# Tuning a minibinder against a DNA repair methyltransferase

The target was methylated-DNA--[protein]-cysteine S-methyltransferase from the Parcubacteria group, possibly a single domain of that protein. The binding site covered its N-terminal strand and the neighboring helices and loops.

Target sequence: MEKEISFTERVQHLVRKIPSGETRSYKEVAIAAGSPGAARAVGTIMRNNYIPDIPCHRVVRSDGNVGGYNRGGTSRKEELLKKEGVDI

Starting minibinder, 94 residues: QIRGTLLNMKFYISEETNDITRIRVIFRTVDGEERVLDAELLSITVEPKGKYVILTIRFKNGAVARIRYPNPGENADPPPDLNRASGYPIEIDQ

This is the structural model for those sequences.
């Protein structure tokens, strides 16, 4: 069975599919979700996310900054990305 | 190739896989006709091209939809109407 999903759900499902070792920007996720102007909203969804299988640490700023992380801050996010092979 | 203007997109998940499996793209052709591309999703990619960003949706039936969005600056907040789904150029290859 299939069901239509909201913008928040689109973001969550798109982020869930980001492979280990890869990142996407907040802007890229917003565009992929069909709302190209919604990068701040993606950021809010990621900050409020505590669902364990959604790898919100893999969503980063498009300027190269890692950004914040709600489960241990920027240092923890960088540690997770480094463990996954992201060059930061 | 069909050219037009995007009107709406709807995303669907499979309750079995919990993945996005289908996208419904509603658009108006240059002739003014409203059309729908509704098919099983193969992939979604986002690629910057200068002042624009191209959203490419590839479908399992071989269709490809490309939507051209303005590429906002790194630190710019979007204008108030950036959440609209419509008004963007679209090209469909089948």
């Amino acid at each position: 069975m299939e069901k239509e999903i909201s913008f928040t759900e689109r973001v969550q499902h798109l982020v869930r599919k980001i492979p280990s070792g890869e990142t996407r920007s907040y802007k890229e996720v917003a565009i992929a979700a069909g709302s190209p102007g919604a990068a701040r909203a993606v950021g809010t969804i990621m900050r409020n996310n505590y669902i364990p299988d959604i790898p919100c640490h893999r969503v980063v700023r498009s300027d190269g900054n890692v950004g914040g992380y709600n489960r241990g801050g920027t240092s923890r996010k960088e540690e997770l990305l480094k463990k996954e092979g992201v060059d930061i | 190739q069909i050219r037009g203007t995007l009107l709406n997109m709807k995303f669907y998940i499979s309750e079995e896989t919990n993945d996005i499996t289908r996208i419904r793209v509603i658009f108006r052709t240059v002739d003014g006709e409203e059309r729908v591309l509704d098919a099983e999703l193969l992939s979604i990619t986002v690629e910057p091209k200068g002042k624009y960003v191209i959203l490419t949706i590839r479908f399992k039936n071989g269709a490809v939809a490309r939507i051209r969005y303005p590429n906002p600056g790194e630190n710019a907040d979007p204008p108030p109407d950036l959440n609209r789904a419509s008004g963007y150029p679209i090209e469909i290859d089948q």

Every structure and binding outcome here was computed, not measured.

In the starting model, the binder's first strand paired with the target's N-terminal strand through backbone hydrogen bonds to target Lys3 and Ile5. Its second strand met the target helix bearing His13, Arg16 and Lys17, while later strands and loops covered a patch around target Ile31, Ala32 and Pro36. Each mutant was built on the best design so far, called the current lead.

## 1. Y12F+Y69M

I'd call Y12F+Y69M a predicted winner for binding over the starting design. Binder Phe12 packed against target Lys3 and Glu4 as tyrosine had, and the flexible Met69 took over the contacts with target Ile31 and Pro36. Binder Pro72 gained contact with target Pro36, while binder Leu82 lost a backbone hydrogen bond to target Gly37. These shifts did not clearly explain the gain. Both edits were carried forward.

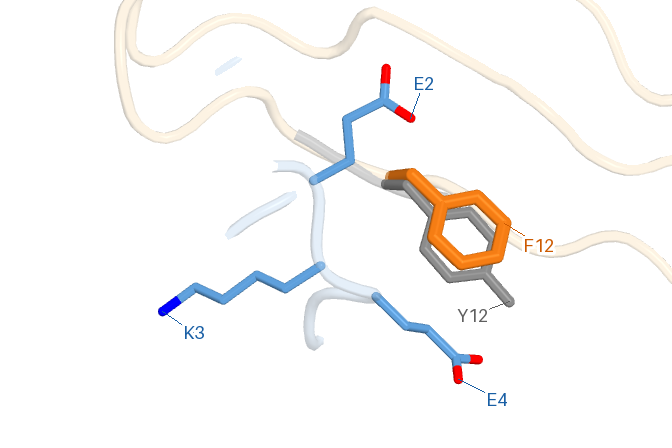
Y12F beside target Glu2, Lys3 and Glu4, with the old side chain gray, the new one orange and target residues blue. The close-ups each come from a single predicted structure, whose polar contacts are dashed; only those that persist from model to model count as bonds in the text.

## 2. M69W

Taken alone, M69W was predicted to bind far less tightly than the current lead. On binder strand 6, Met69 had touched both target Ile31 and Pro36, whereas tryptophan reached only Pro36. The rigid indole probably could not settle where a flexible chain or a single ring had fitted.

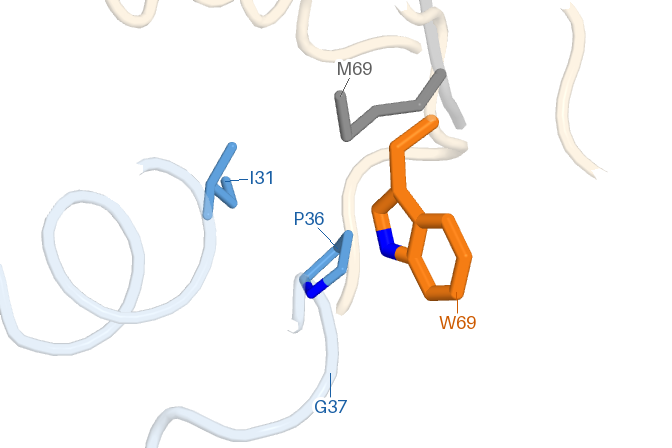
M69W with target Ile31, Pro36 and Gly37.

## 3. I13L+N18G

Next came I13L+N18G, modeled as a far looser binder than the current lead. Binder Ile13 had rested against target Lys3, Ile5 and His13, and the backbone of binder Asn18 had hydrogen-bonded to target His13 and Arg16. The mutant could not be placed reliably on the target. Glycine may have made strand 2 too flexible, but this pair could not separate the two edits.

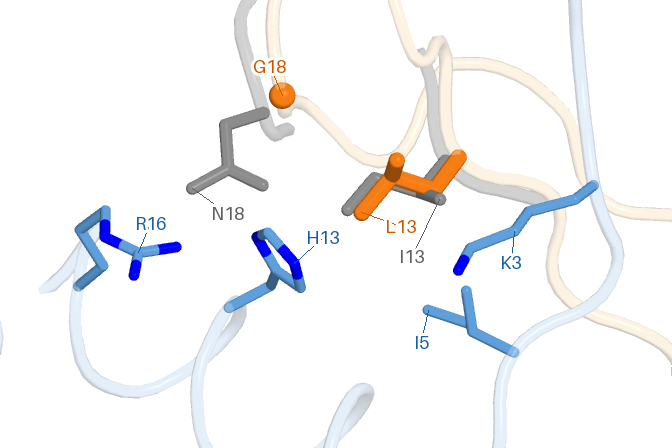
I13L+N18G with target Lys3, Ile5, His13 and Arg16.

## 4. D19Q+D81F

Carrying D19Q+D81F, the binder was expected to attach much less firmly than the current lead. Binder Asp19 had formed a salt bridge with target Lys17, which neutral glutamine only grazed. In a binder loop, Asp81 had hydrogen-bonded to target Ser35, whereas phenylalanine found no lasting partner. Either lost polar interaction could have mattered.

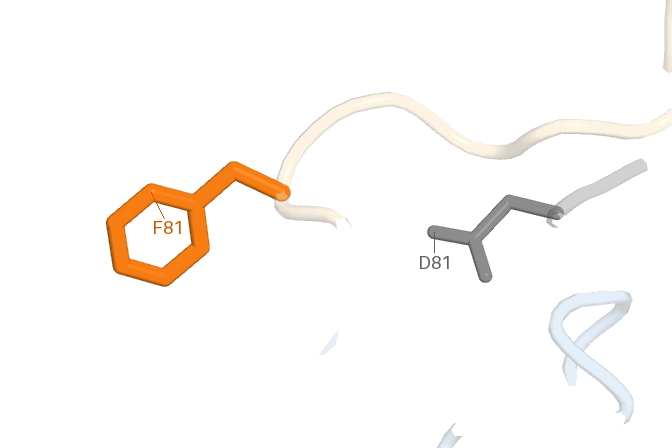
D81F, with the old binder laid onto the new pose and no target residue near enough to draw.

## 5. K10R

K10R came out behind the current lead in predicted binding. Arginine at binder position 10 kept lysine's packing against target Glu4 and added a salt bridge to it, and binder Glu74 gained backbone hydrogen bonds with target Ala39 and Arg40. However, binder Phe11 lost its backbone hydrogen bond with target Ile5. Intact strand pairing may have been worth more than the added contacts.

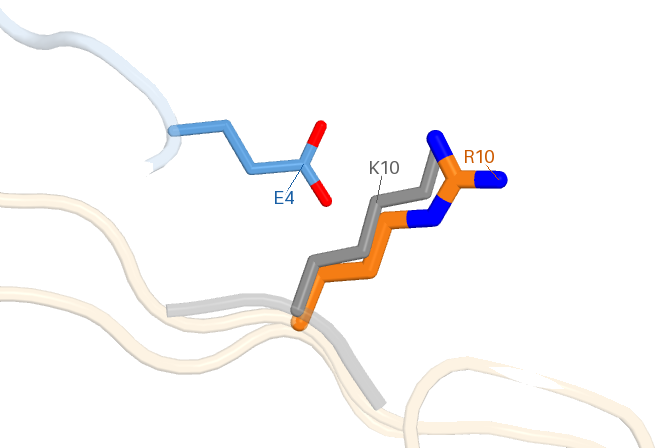
K10R beside target Glu4.

## 6. D19Y+N71E

I'd call D19Y+N71E a heavy loser to the current lead in predicted binding. Binder Tyr19 lay against target Arg16 and Lys17 but lacked the charge for aspartate's salt bridge. At binder loop position 71, glutamate turned a hydrogen bond with target Lys27 into a salt bridge. One reading was that a charge pair gained there could not replace the one lost at target Lys17.

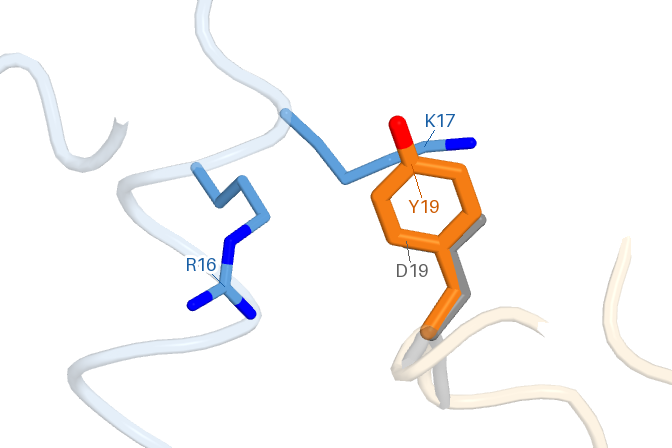
D19Y with target Arg16 and Lys17.

## 7. D19Y+V46N

The D19Y+V46N mutant was predicted to bind far less tightly than the current lead, and its model gave no trustworthy arrangement of the complex. The edits removed the charge facing target Lys17 and put a polar amide where binder Val46, on strand 4, had covered target Ile31 and Ala32. Burying an amide against nonpolar side chains is usually costly, so both edits were plausible culprits.

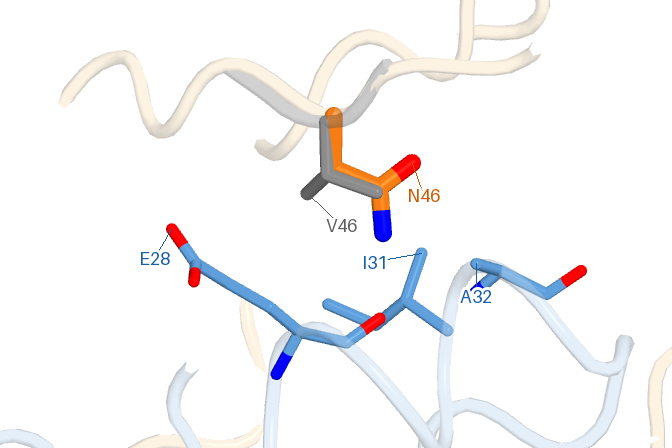
V46N, with the mutant laid onto the earlier design's pose, near target Glu28, Ile31 and Ala32.

## 8. T21R+P79I

With T21R+P79I, the result was a far looser predicted binder than the current lead. Binder Thr21 had hydrogen-bonded to target Glu2; arginine merely leaned on it, and neighboring binder Arg22 stopped packing there. Binder Pro79 had touched target Pro36, but isoleucine held no steady contact. The lost hydrogen bond or a less rigid loop could have been responsible.

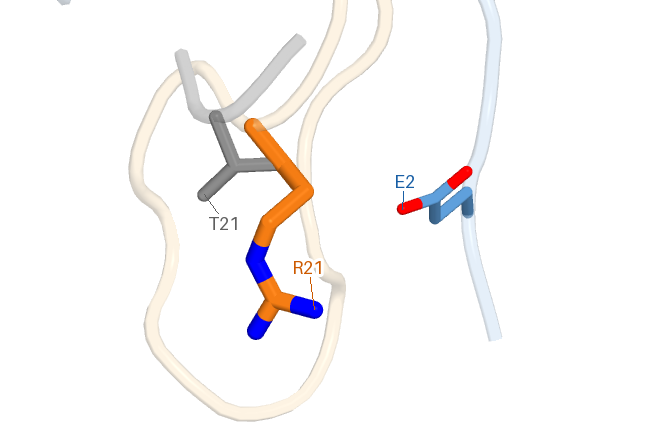
T21R beside target Glu2.

## 9. F12Q+L82A

Carrying F12Q+L82A, the binder was expected to hold the target much less firmly than the current lead did. Binder Phe12 had lain across target Lys3 and Glu4, whereas glutamine only brushed Glu2 and Lys3. In the binder's loop, Leu82 had packed against target Gly34 and Pro36 and shared a backbone hydrogen bond with Gly34; alanine bonded through its backbone to target Ser35 instead. Both edits gave up nonpolar surface.

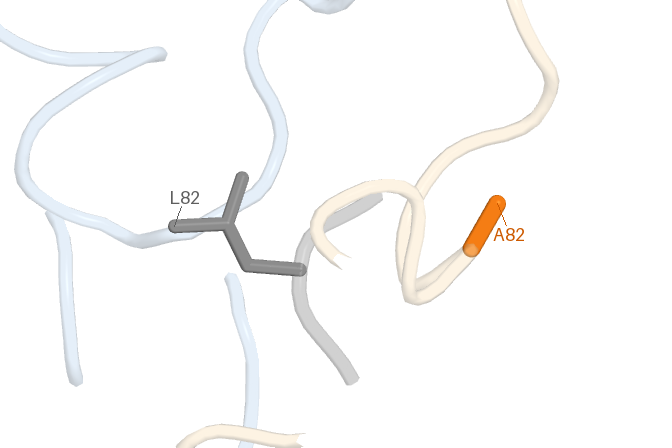
L82A, with the old binder laid onto the new pose and no target residue within drawing range.

## 10. F12L+V53W

F12L+V53W fell far behind the current lead in computed binding. Binder Leu12 still touched target Lys3 and Glu4. On binder strand 5, Val53 had contacted only target Ile31, while tryptophan spread onto Lys27 and Glu28 too. Elsewhere, binder Asn18 lost its packing against target His13 and its hydrogen bond to Arg16. The added bulk may have tilted the binder, though losing the ring at position 12 could also have hurt.

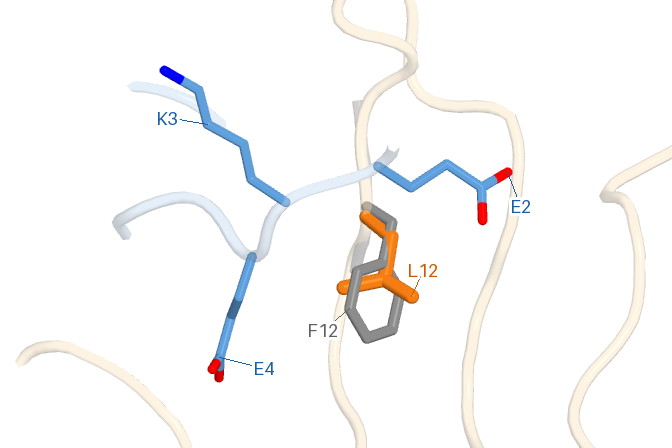
F12L with target Glu2, Lys3 and Glu4.

## 11. L82A

I'd call L82A about neutral for predicted binding, and the current lead stayed in place. Binder Ala82 again traded leucine's contacts with target Gly34 and Pro36 for a backbone hydrogen bond to Ser35. Since that trade cost little by itself, F12Q became the likelier cause of the drop in mutant 9.

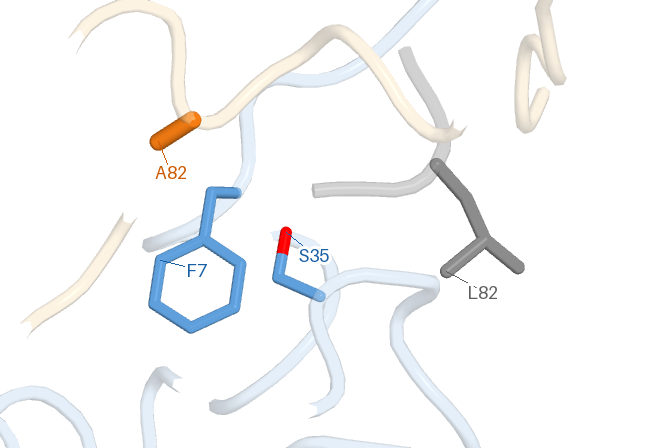
L82A near target Phe7 and Ser35, with the old binder laid onto the new pose.

## 12. F11S+I20T

The F11S+I20T mutant was predicted to bind much less tightly than the current lead. Binder Phe11 had packed against target Arg10, Ala33 and Gly34, and binder Ile20 against target Ile5, His13 and Leu14. With small polar side chains at both positions, no dependable binding geometry emerged. Together, the edits probably stripped out a hydrophobic core of the interface.

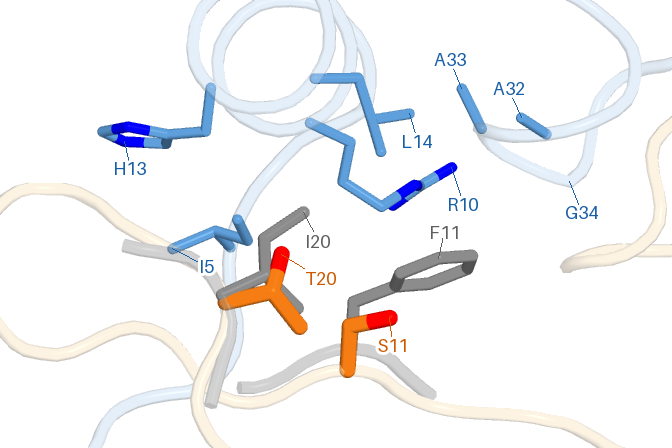
F11S+I20T, with the mutant laid onto the earlier design's pose, among target residues including Ile5, Arg10, His13, Leu14 and Ala33.

## 13. T21N

Evaluating T21N gave a far looser predicted binder than the current lead. Binder Asn21 hydrogen-bonded to target Glu2 just as threonine had, and only the packing of binder Asn18 against target His13 disappeared. The contacts did not explain so large a drop. Threonine's β-branched side chain favors strands, so asparagine may have supported strand 2 less well.

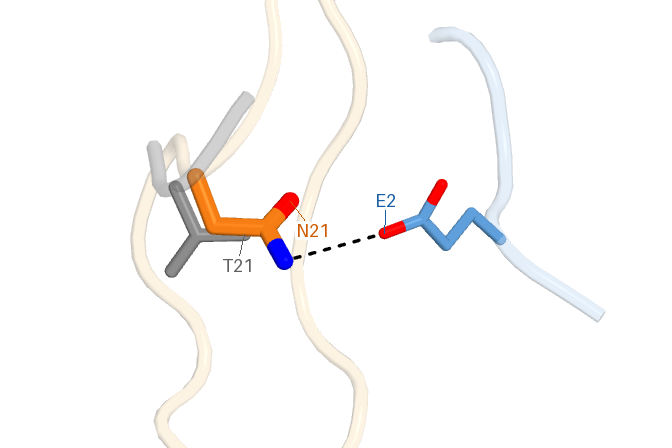
T21N beside target Glu2.

## 14. I13L+L82Y

Carrying I13L+L82Y, the binder was predicted to attach more firmly, and this mutant became the current lead. Binder Leu13 preserved isoleucine's contacts with target Lys3, Ile5 and His13. Binder Tyr82 left target Gly34 and Pro36 to pack against Phe7, Ala38 and Ala41, and binder Glu74 and Pro79 also gained contacts.

The ring's reach into a new nonpolar patch was a plausible explanation, although neither edit was tried alone. Leucine's acceptability here also cast suspicion on N18G in mutant 3.

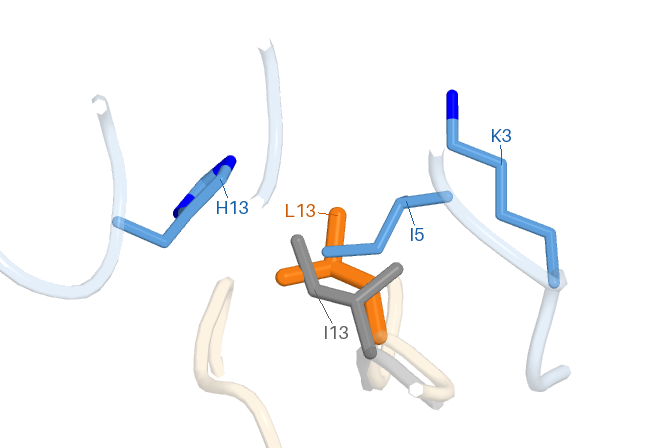
I13L with target Lys3, Ile5 and His13.

## 15. Y82F

Y82F finished behind the current lead in modeled binding. Binder Phe82 still met target Phe7 and made backbone hydrogen bonds to Arg10 and Ser35, but it no longer packed against Ala38 or Ala41. Nearby binder prolines changed their contacts as well. Tyrosine's hydroxyl may have helped seat the ring and its loop, even without an evident hydrogen bond to the target.

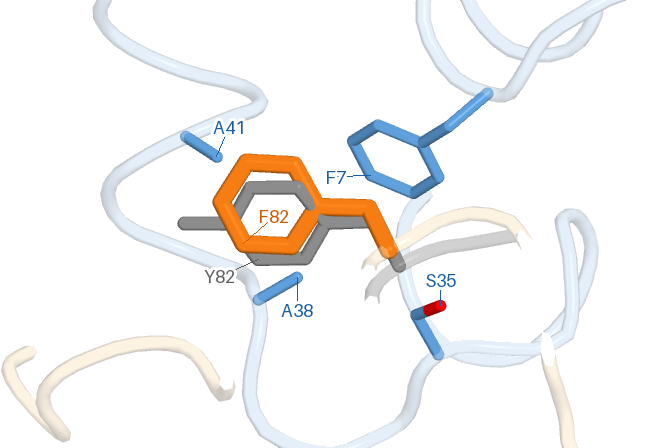
Y82F with target Phe7, Ser35, Ala38 and Ala41.

## 16. V53A

I'd call V53A a predicted winner over the current lead, and the edit was kept. Binder Ala53 scarcely reached target Ile31, where valine had packed. However, binder Met69 now settled against that residue in place of target Gly34, and binder Val46 gained contact with target Glu28. Trimming one side chain apparently let others fit better, consistent with the poor showing of the mutant containing V53W.

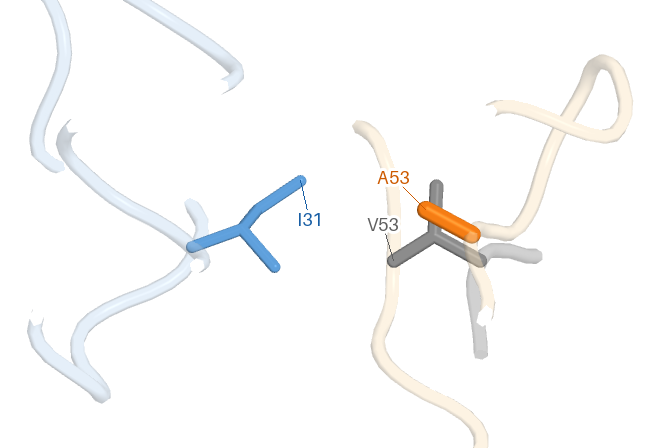
V53A beside target Ile31.

## 17. L13W

Taken alone, L13W was expected to bind far less tightly than the current lead. Binder Trp13 kept leucine's contacts and added a hydrogen bond to target His13. Yet binder Asn18 lost its backbone hydrogen bonds to target His13 and Arg16, and binder Asp19 lost its salt bridge to target Arg16. The large ring probably pushed the start of strand 2 away from the target helix.

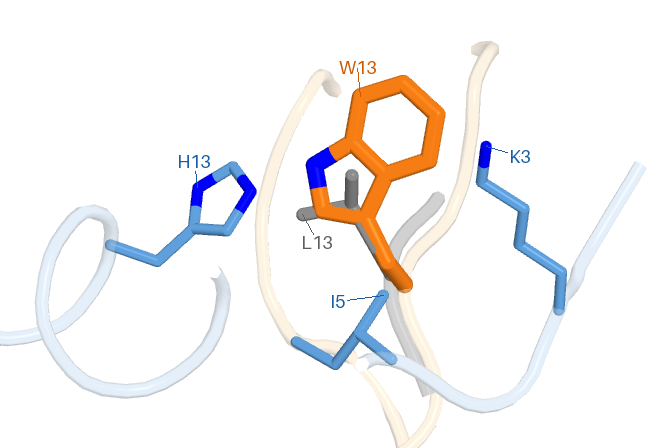
L13W with target Lys3, Ile5 and His13.

## The final design and what the target wants

The best design was mutant 16, which carried Y12F+I13L+V53A+Y69M+L82Y. It was predicted to bind far better than the start, and its interface was modeled with confidence.

Final sequence: QIRGTLLNMKFFLSEETNDITRIRVIFRTVDGEERVLDAELLSITVEPKGKYAILTIRFKNGAVARIRMPNPGENADPPPDYNRASGYPIEIDQ

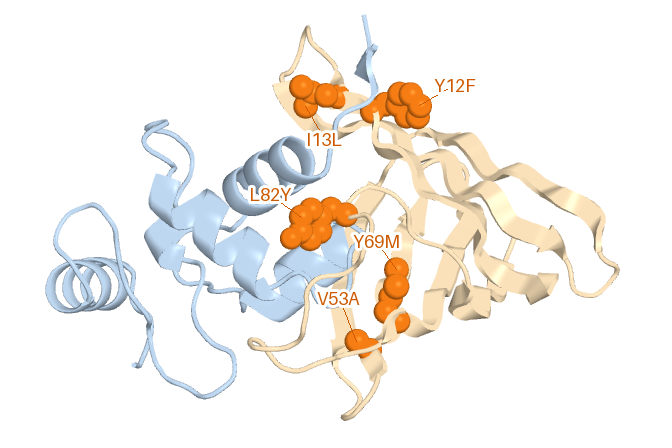
The whole final complex, with the target pale blue, the binder pale orange and side chains that differ from the start as orange spheres.

Along the target's N-terminal strand and the adjoining helix, the predictions favored intact backbone pairing through binder positions 11 and 13, supported by hydrophobic side chains: phenylalanine at 11 and 12, leucine or isoleucine at 13, and isoleucine at 20. Beside these, they favored keeping binder Asn18 against target His13 and Arg16, an acidic residue at 19 facing target Arg16 and Lys17, and binder Thr21 at target Glu2. Several of these preferences rested only on paired edits.

Around target Ile31 and Pro36, the predictions favored a close fit, with nonpolar Val46, small Ala53 and flexible Met69 on the binder. At binder position 82, they favored a tyrosine reaching target Phe7, Ala38 and Ala41.

They disfavored tryptophan at binder positions 13 and 69, and possibly 53, along with arginine at 10, asparagine at 21, and mutants that put polar residues in place of the hydrophobic contacts. An extra local contact was a poor bargain in these models when it came with lost backbone hydrogen bonds from the binder's first two strands.